# Antibody side chains against a DUF1653 domain-containing protein

The target is a DUF1653 domain-containing protein from unclassified Caudoviricetes.

Target sequence: MTNNPITTSRVLHYKPRNTNYRMLHHNVKIKSSDGSWELGCVYQDKDSGNIYTRPYSMFDIGNWEIVK

Starting antibody Fv, numbered sequentially along each chain: VH: EVQLVESGPGLVQPSQSLSITCTVSGFSLTSDDVHWVRQSPGKGLEWLGVIWSKGYPQYNAAFISRLSITKDNSKSQVFFKMNSLQPNDTAVYYCDREDDKTYIIDYWGQGTLVTVSA VL: DVLMTQSPLSLPVSLGDQASISCRSSQTIVNDKGDNWLEWYLQKPGQSPKLLIYKASNRFYGVPDRFSGSGSGTDFTLKISRVEAEDLGVYYCFQDFSPPLTFGGGTKLEIK

The predicted pose of the binder on its target:
């Protein structure tokens, strides 16, 4: 299994919108439409306060950057 | 001028709860984050947890079962509560500011000594 | 957890000497952009820690230029070019990259 450094990150930067996110929870189980479970995270927009969830597999490395 | 001031009970009996208030000035709790760190002779400096500017706490896993961090933005106060204290929880407790632009923990309070009687 | 190992534990010096303090992390604390999330703090006797160096090499406000930080990845050094009496105390390195956030054990700078 490939180690993804996002799985231990504290702050992510999304380049296209120049937005930063706090990582609230790691290693959450997210149910996919095919009935399988995959690991992901819960994160919060630093400015708006909106909370999102996303599987780790859906982070495009070209658009996302680990701040810390 | 950024300032943080911890106010705690000084002496705590074993198995009791610890409550510390961190009063901040020179920055807003709506923008910056506040961390908690303690310092003891046996374990040195230990990070305990943080409360993010948007009010979400995160805890060191070693303390998560007995630690609660909350705040009141309008009073510029952060509240630290730890349950079930034992003598090895004797330490100086600090609150620290993380700047929301740099993400650096740059300013510490003076600390408050908490002694858990043997 | 990321273990932060400082050496030496005690560093006796004469005033005017150069001092060098090492900090090693058990895993990398550098992000993709090359930022090292490593801070140095000085705790003078009877005081709380004060920030000296952030992101391995940047001096904080009011920190004299005789302090310099270097290193990358897992191996970091704090240097003091000419030790003054006000520099005495305990120096801590700190990683702010991977939770739980962790401190080194400290290096006590003292007059021999």
């Amino acid at each position: 299994m490939t180690n993804n450094p996002i799985t231990t990150s504290r702050v992510l930067h999304y380049k296209p919108r120049n937005t930063n996110y706090r990582m609230l929870h790691h290693n959450v189980k997210i149910k996919s439409s095919d009935g399988s479970w995959e690991l992901g995270c819960v994160y919060q927009d630093k400015d708006s306060g909106n909370i999102y969830t996303r599987p780790y597999s859906m982070f495009d490395i070209g658009n996302w950057e680990i701040v810390k | 001028e950024v300032q943080l001031v911890e106010s705690g009970p000084g002496l705590v009996q074993p198995s009791q709860s610890l409550s510390i208030t961190c009063t901040v000035s020179g920055f807003s709790l709506t923008s910056d984050d506040v961390h908690w760190v303690r310092q003891s002779p046996g374990k040195g400096l230990e990070w305990l947890g943080v409360i993010w500017s948007k009010g979400y706490p995160q805890y060191n896993a070693a303390f998560i079962s007995r630690l609660s961090i909350t705040k009141d933005n309008s009073k510029s106060q952060v509240f630290f509560k730890m349950n079930s204290l034992q003598p090895n929880d004797t330490a100086v407790y600090y609150c620290d500011r993380e700047d929301d632009k740099t993400y650096i923990i740059d300013y510490w309070g003076q600390g408050t000594l908490v002694t858990v009687s043997a | 957890d990321v273990l932060m190992t400082q050496s030496p534990l005690s560093l006796p010096v004469s005033l005017g000497d150069q001092a060098s303090i090492s900090c090693r992390s058990s895993q990398t604390i550098v992000n993709d952009k090359g930022d090292n999330w490593l801070e140095w703090y000085l705790q003078k006797p009877g005081q709380s820690p004060k920030l000296l160096i952030y992101k391995a090499s940047n001096r904080f406000y009011g920190v004299p230029d005789r302090f310099s930080g270097s290193g990358s990845g897992t191996d970091f050094t704090l240097k003091i070019s000419r030790v003054e009496a006000e520099d005495l105390g305990v120096y801590y390195c700190f990683q702010d990259f991977s939770p739980p956030l962790t401190f080194g054990g400290g290096t006590k700078l003292e007059i021999k």

All structures and binding effects here are computational predictions, with no experimental measurements behind them.

## Step 1

Q: What do heavy Ser31Glu and Lys54Gln do?

A: The design ranks about level with the start, which remains the running best. Heavy 31, in CDR-H1, has no lasting target contact either way. In CDR-H2, glutamine preserves lysine's contacts with target Gln44, Asp47 and Gly49 and adds a hydrogen bond to the Lys46 backbone, suggesting the positive charge is dispensable.

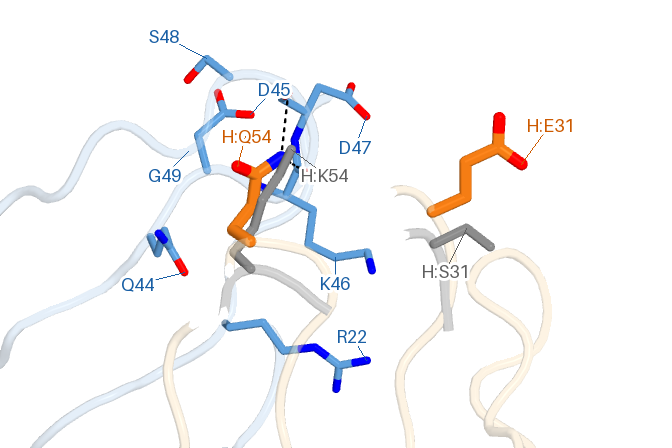
Heavy Lys54Gln and Ser31Glu, old side chains gray and new orange, with target Arg22 and Gln44 through Gly49 in blue. Only one of the repeated predictions is pictured each time, with dashes for its possible hydrogen bonds; the text follows the consensus of the predictions, so the two can differ.

## Step 2

Q: How does light Pro99Gly, in CDR-L3, fare?

A: It is predicted to boost binding and joins the running best. Proline rests against target Arg10, which glycine only grazes. Elsewhere, heavy Lys54, heavy Tyr56 and light Phe97 gain packing with target Asp47, Ile51 and Asn4, respectively. Removing the rigid ring may let the antibody settle more comfortably.

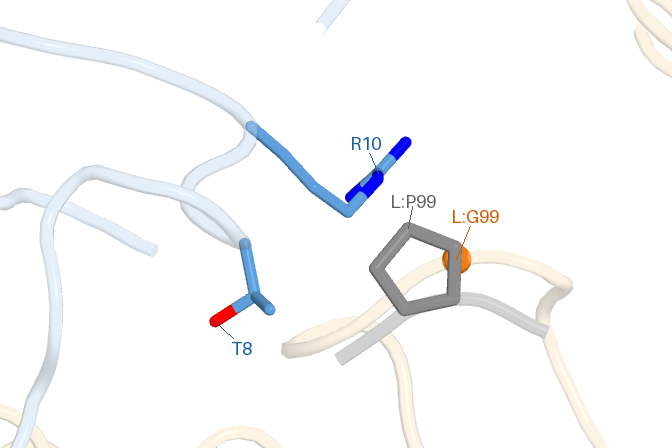
Light Pro99Gly with target Thr8 and Arg10.

## Step 3

Q: What follows from heavy Asp33Glu and Pro57Thr?

A: The modelled interaction gets weaker, so both are dropped. Heavy 33, in CDR-H1, keeps its salt bridge to target Arg22, and heavy 57 stays out of steady contact. Heavy Tyr56 loses its hydrogen bond to target His25. Either the longer acid or the missing proline could be shifting CDR-H2.

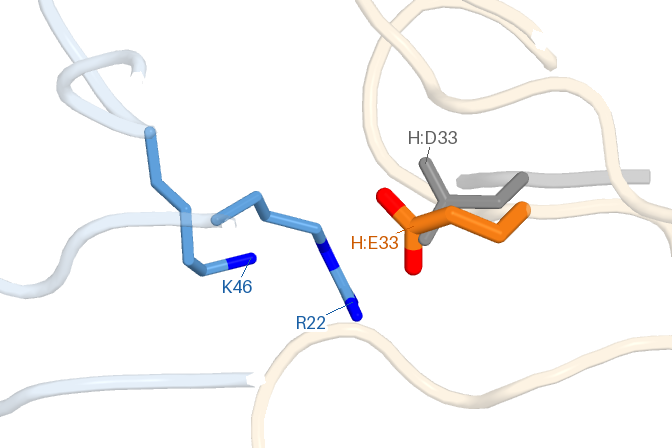
Heavy Asp33Glu with target Arg22 and Lys46.

## Step 4

Q: What about heavy Lys54His with light Asp32Asn?

A: Predicted binding holds steady, and neither swap is kept. Histidine hydrogen-bonds to the target loop's backbone at Lys46 and Gly49 as well as Asp47, while light 32, in CDR-L1, loses touch with target Thr2. Gains and losses may cancel.

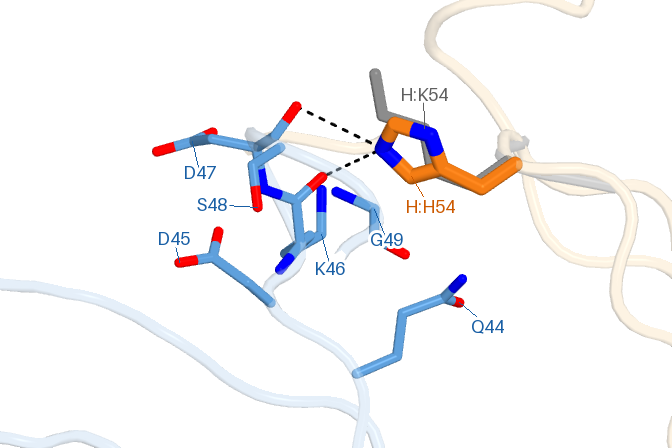
Heavy Lys54His with target Gln44 through Gly49.

## Step 5

Q: How do heavy Asp100Asn and Tyr103Gly, both in CDR-H3, compare?

A: They rank about the same, leaving the running best unchanged. Glycine gives up tyrosine's broad contact with target Val11, Lys46, Val67 and Lys68. Heavy Asn100, however, hydrogen-bonds to target Arg22 and Lys46, where aspartate only brushed Lys46, and may compensate for the missing ring.

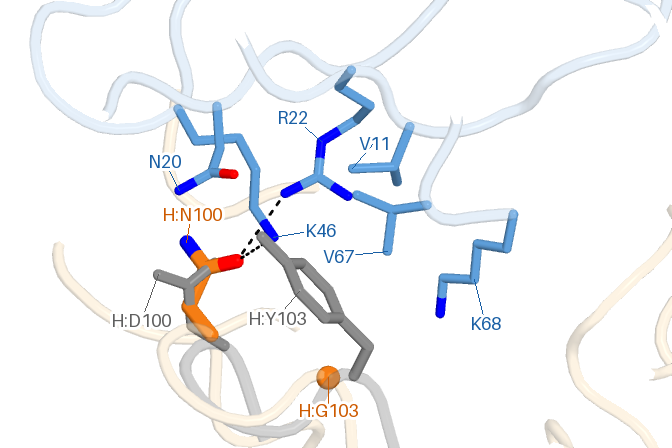
Heavy Tyr103Gly and Asp100Asn with target Val11, Arg22, Lys46, Val67 and Lys68.

## Step 6

Q: What does light Asn31Glu do in CDR-L1?

A: It ranks worse and is discarded. Asparagine's hydrogen bond to the target Val67 backbone gives way to contact with Ile66, and light Lys33 loses its salt bridge to target Glu65. Glutamate lacks the amide's hydrogen-bond donor, and its negative charge may be unwelcome near that target acid.

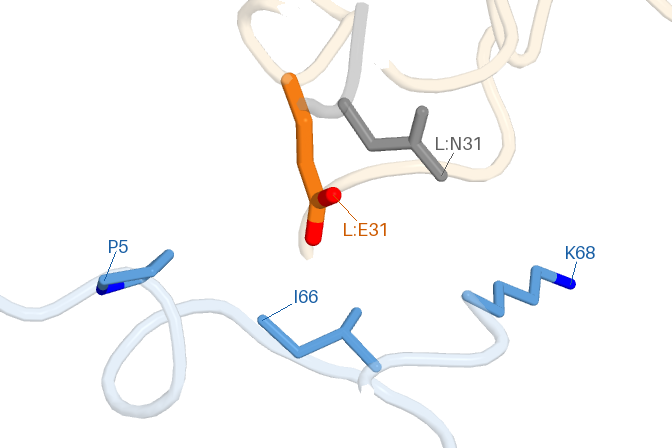
Light Asn31Glu, with the old binder overlaid on the new pose, beside target Pro5, Ile66 and Lys68.

## Step 7

Q: What happens with heavy Tyr56Asn and light Asn31Phe?

A: The pair is predicted to diminish binding and is dropped. In CDR-H2, heavy Asn56 still meets target Leu24 but exchanges contacts with His25 and Ile51 for a hydrogen bond to Gln44. Light Phe31 lies against target Pro5 and Ile66 instead of bonding to Val67, and the Glu65 salt bridge disappears again. Either swap could be responsible.

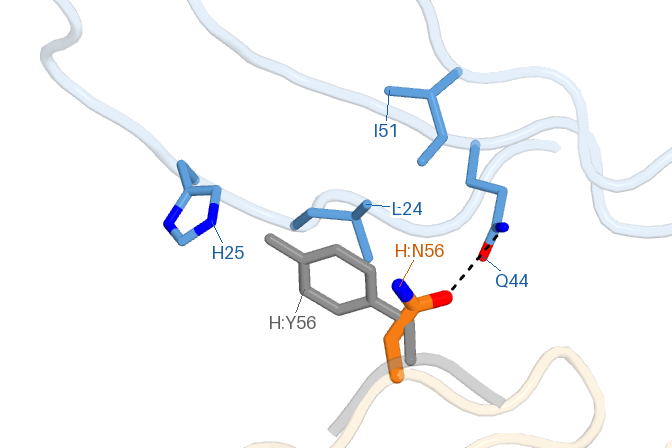
Heavy Tyr56Asn with target Leu24, His25, Gln44 and Ile51.

## Step 8

Q: What is the effect of heavy Glu98Asp, in CDR-H3?

A: The modelled interaction gets weaker, so glutamate stays. It forms a salt bridge with target Lys68, whereas aspartate finds no stable partner. The two carry the same charge, but aspartate is one methylene shorter, which suggests that reach matters here.

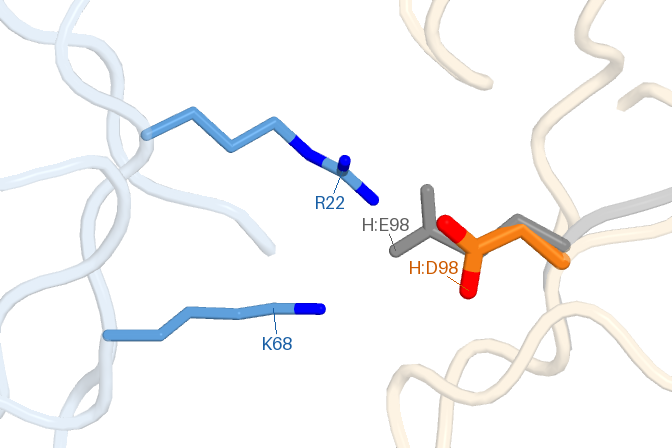
Heavy Glu98Asp with target Arg22 and Lys68.

## Step 9

Q: Where do heavy Asp32Asn and light Gly99Glu leave the design?

A: Its rank is essentially unchanged, and neither is adopted. Heavy 32 makes no persistent contact in either form. Light Glu99 forms a salt bridge with target Arg10, which glycine hardly reached, without evident benefit. The earlier gain at this position may therefore owe more to removing proline than to glycine itself.

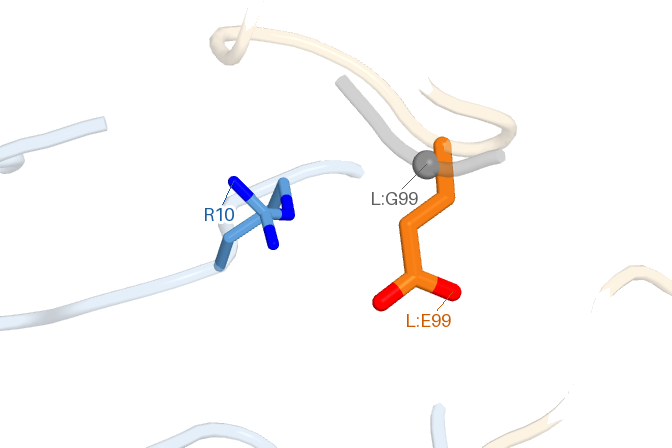
Light Gly99Glu with target Arg10.

## Step 10

Q: How does heavy Lys54Tyr fare?

A: Predicted binding is much the same, so lysine remains. Tyrosine leaves target Gln44, lies along Asp47, Ser48 and Gly49, and adds a hydrogen bond to the Ser48 backbone. Backbone groups can pair with many polar side chains, which may explain the tolerance for lysine, glutamine, histidine and tyrosine.

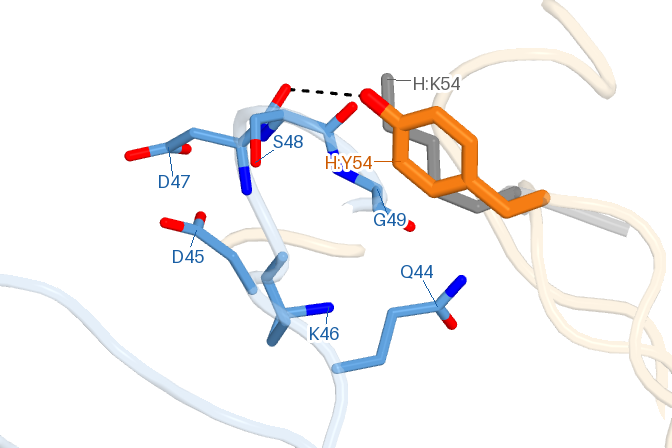
Heavy Lys54Tyr with target Gln44 through Gly49.

## Step 11

Q: What if heavy Glu98Asp comes with light Phe97Leu?

A: The design ranks worse and is set aside. In CDR-L3, leucine maintains phenylalanine's contacts with target Asn4 and Lys68, but heavy Asp98 again fails to bridge to Lys68. Given step 8, the shortened acid is the likelier cause.

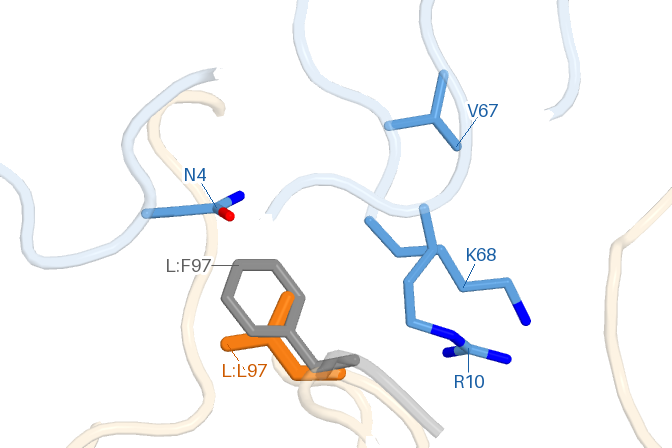
Light Phe97Leu with target Asn4, Arg10, Val67 and Lys68.

## Step 12

Q: What do heavy Asp33Tyr and Tyr103Asp do together?

A: They are predicted to diminish binding, and neither stays. Heavy Tyr33 replaces the salt bridge to target Arg22 with a hydrogen bond and packing. Heavy Asp103 gains a salt bridge to target Lys46 but abandons Val11 and Val67. A small, charged side chain probably suits those nonpolar residues poorly, though neither swap is tested alone.

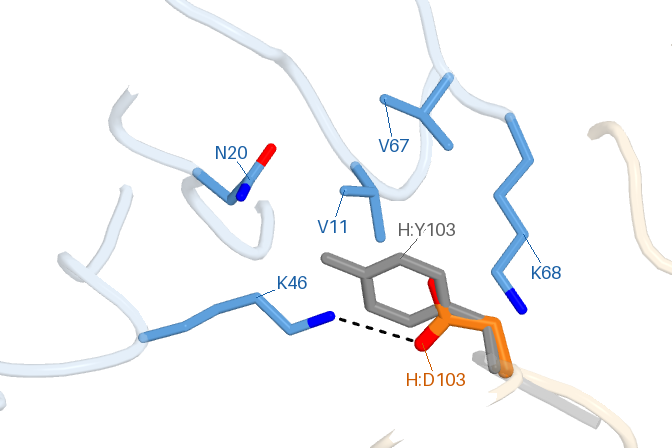
Heavy Tyr103Asp with target Val11, Lys46, Val67 and Lys68.

## Step 13

Q: What comes of heavy Glu98Ser with light Phe97Tyr?

A: The modelled interaction gets weaker, and the running best stands. Serine, short and neutral, loses the salt bridge to target Lys68. Light Tyr97 still touches that lysine but no longer target Asn4. The result fits a need for glutamate at heavy 98, although tyrosine may contribute.

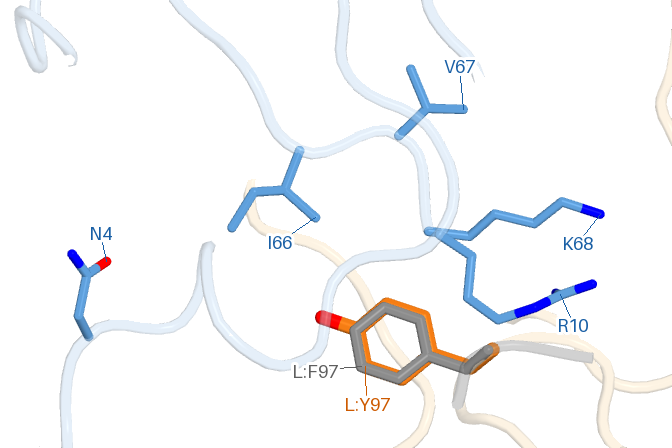
Light Phe97Tyr with target Asn4, Arg10 and Lys68.

## Step 14

Q: How do heavy Tyr103Trp and light Asn31Val fare?

A: This design ranks better and becomes the running best. The larger ring retains target Val11, Lys46 and Val67 and reaches Asn20, while losing Lys68. Valine trades the hydrogen bond to target Val67 for nonpolar contact with Ile66. Light Asp96 and Phe97 gain backbone hydrogen bonds to target Lys68 and Arg10, respectively, although heavy Asp33 loses its bridge to target Arg22. A closer overall fit may outweigh the losses, but the credit cannot be divided.

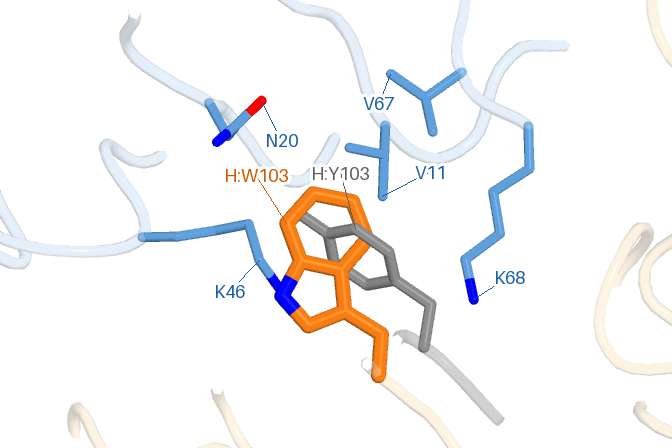
Heavy Tyr103Trp with target Val11, Asn20, Lys46, Val67 and Lys68.

## Step 15

Q: What follows from heavy Trp52Leu, in CDR-H2, and light Phe97Leu?

A: The modelled interaction gets stronger, and both swaps carry forward. Each leucine preserves its predecessor's contacts, heavy 52 with target Arg22 and light 97 with target Arg10 and Lys68. Heavy Asp33 now forms salt bridges with target Arg22 and Lys46, and the heavy Ser31 backbone bonds to that same lysine. Less bulk may let these polar partners approach, though either swap could account for it.

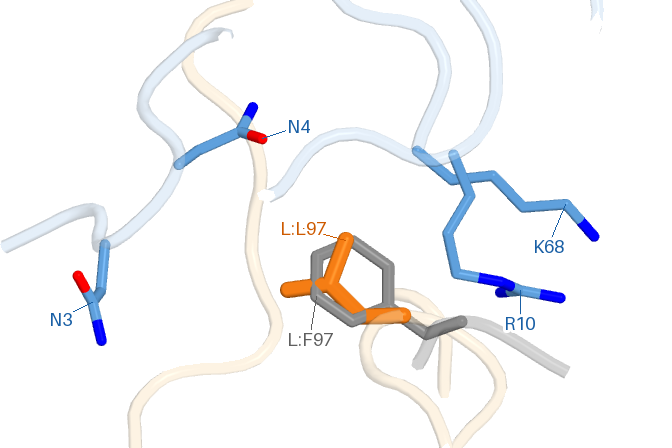
Light Phe97Leu with target Asn3, Asn4, Arg10 and Lys68.

## Step 16

Q: What about heavy Tyr56Asn with heavy Trp103Tyr?

A: The ranking hardly moves, so neither is kept. Asparagine holds target Leu24, loses Ile51 and hydrogen-bonds to Gln44. Tyrosine covers much the same surface as tryptophan and adds a hydrogen bond to target Asn20, while heavy Ser31, Asp33 and Ser53 lose their bonds to target Lys46. Either ring seems workable at heavy 103.

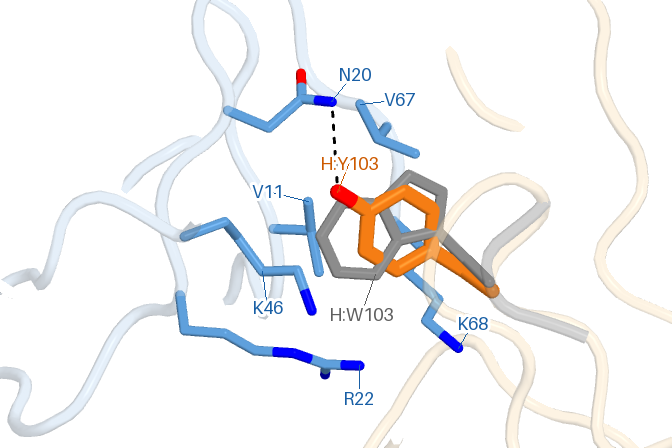
Heavy Trp103Tyr with target Val11, Asn20, Arg22, Lys46, Val67 and Lys68.

## Step 17

Q: What do heavy Asp100Trp and light Asp96Gln do?

A: They are predicted to diminish binding sharply and are dropped. Heavy 100 only skims target Lys46 before and after. In CDR-L3, neutral light Gln96 offers hydrogen bonds but loses aspartate's salt bridges to target Arg10 and Lys68. The missing charge is the likelier cause, though tryptophan's bulk cannot be excluded.

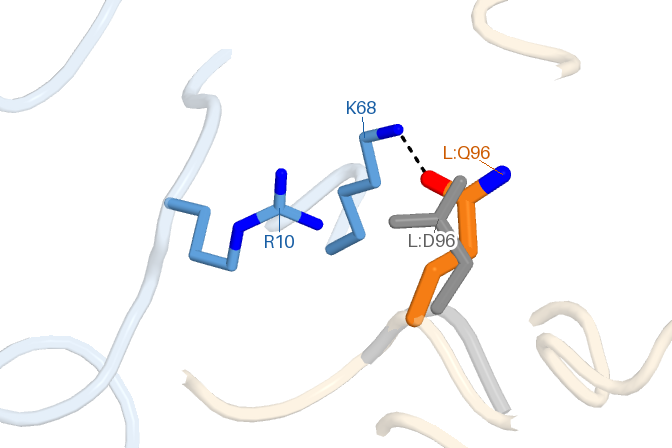
Light Asp96Gln with target Arg10 and Lys68.

## Step 18

Q: How do light Trp37Tyr and Asp96Glu compare?

A: The design ranks far worse, and neither swap is retained. In CDR-L1, tyrosine still lies against target Val67 and Lys68 but lacks tryptophan's hydrogen bond to the Val67 backbone. Light Glu96 keeps the salt bridge to target Lys68 and loses the one to Arg10. Both swaps conserve chemical class, so exact geometry probably matters at one or both sites.

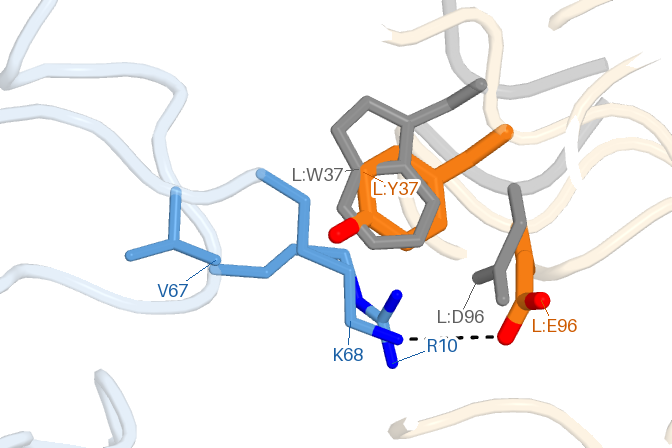
Light Trp37Tyr and Asp96Glu with target Arg10, Val67 and Lys68.

## What this target wants from a binder

The overall best design comes from step 15. It carries heavy Trp52Leu and Tyr103Trp with light Asn31Val, Phe97Leu and Pro99Gly, ranks far better than the start, and has a confidently predicted interface.

Final sequence: VH: EVQLVESGPGLVQPSQSLSITCTVSGFSLTSDDVHWVRQSPGKGLEWLGVILSKGYPQYNAAFISRLSITKDNSKSQVFFKMNSLQPNDTAVYYCDREDDKTWIIDYWGQGTLVTVSA VL: DVLMTQSPLSLPVSLGDQASISCRSSQTIVVDKGDNWLEWYLQKPGQSPKLLIYKASNRFYGVPDRFSGSGSGTDFTLKISRVEAEDLGVYYCFQDLSGPLTFGGGTKLEIK

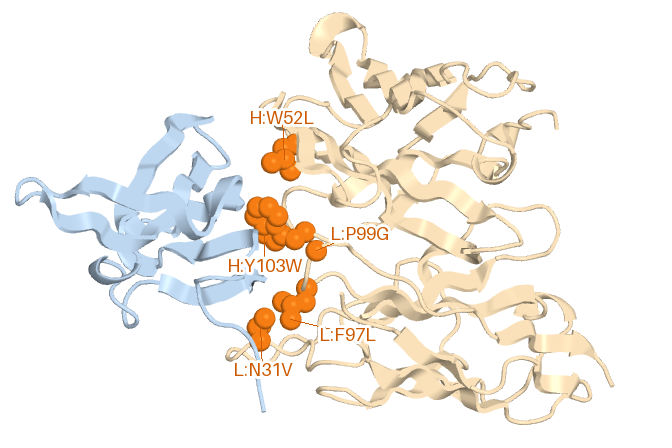
The whole final complex, target pale blue and binder pale orange, with side chains that differ from the start as orange spheres.

The predictions favor acids of the proper length facing the target's basic residues: light Asp96 for target Arg10 and Lys68, heavy Glu98 for target Arg22 and Lys68, and heavy Asp33 for target Arg22 and Lys46. The evidence is cleanest for heavy 98, the only one of these swapped alone.

Around those charges, they favor light Trp37 bonding to the target Val67 backbone and an aromatic ring at heavy 103 over target Val11 and Val67, although glycine there is tolerated alongside heavy Asn100. Leucines at heavy 52 and light 97 do well as a pair, as does light Val31 with heavy Trp103. Heavy 54 accepts varied hydrogen-bonding side chains.

The predictions argue against proline at light 99, glutamate at light 31, and resizing or neutralizing the central acids. Extra polar contacts alone do not guarantee stronger modelled binding.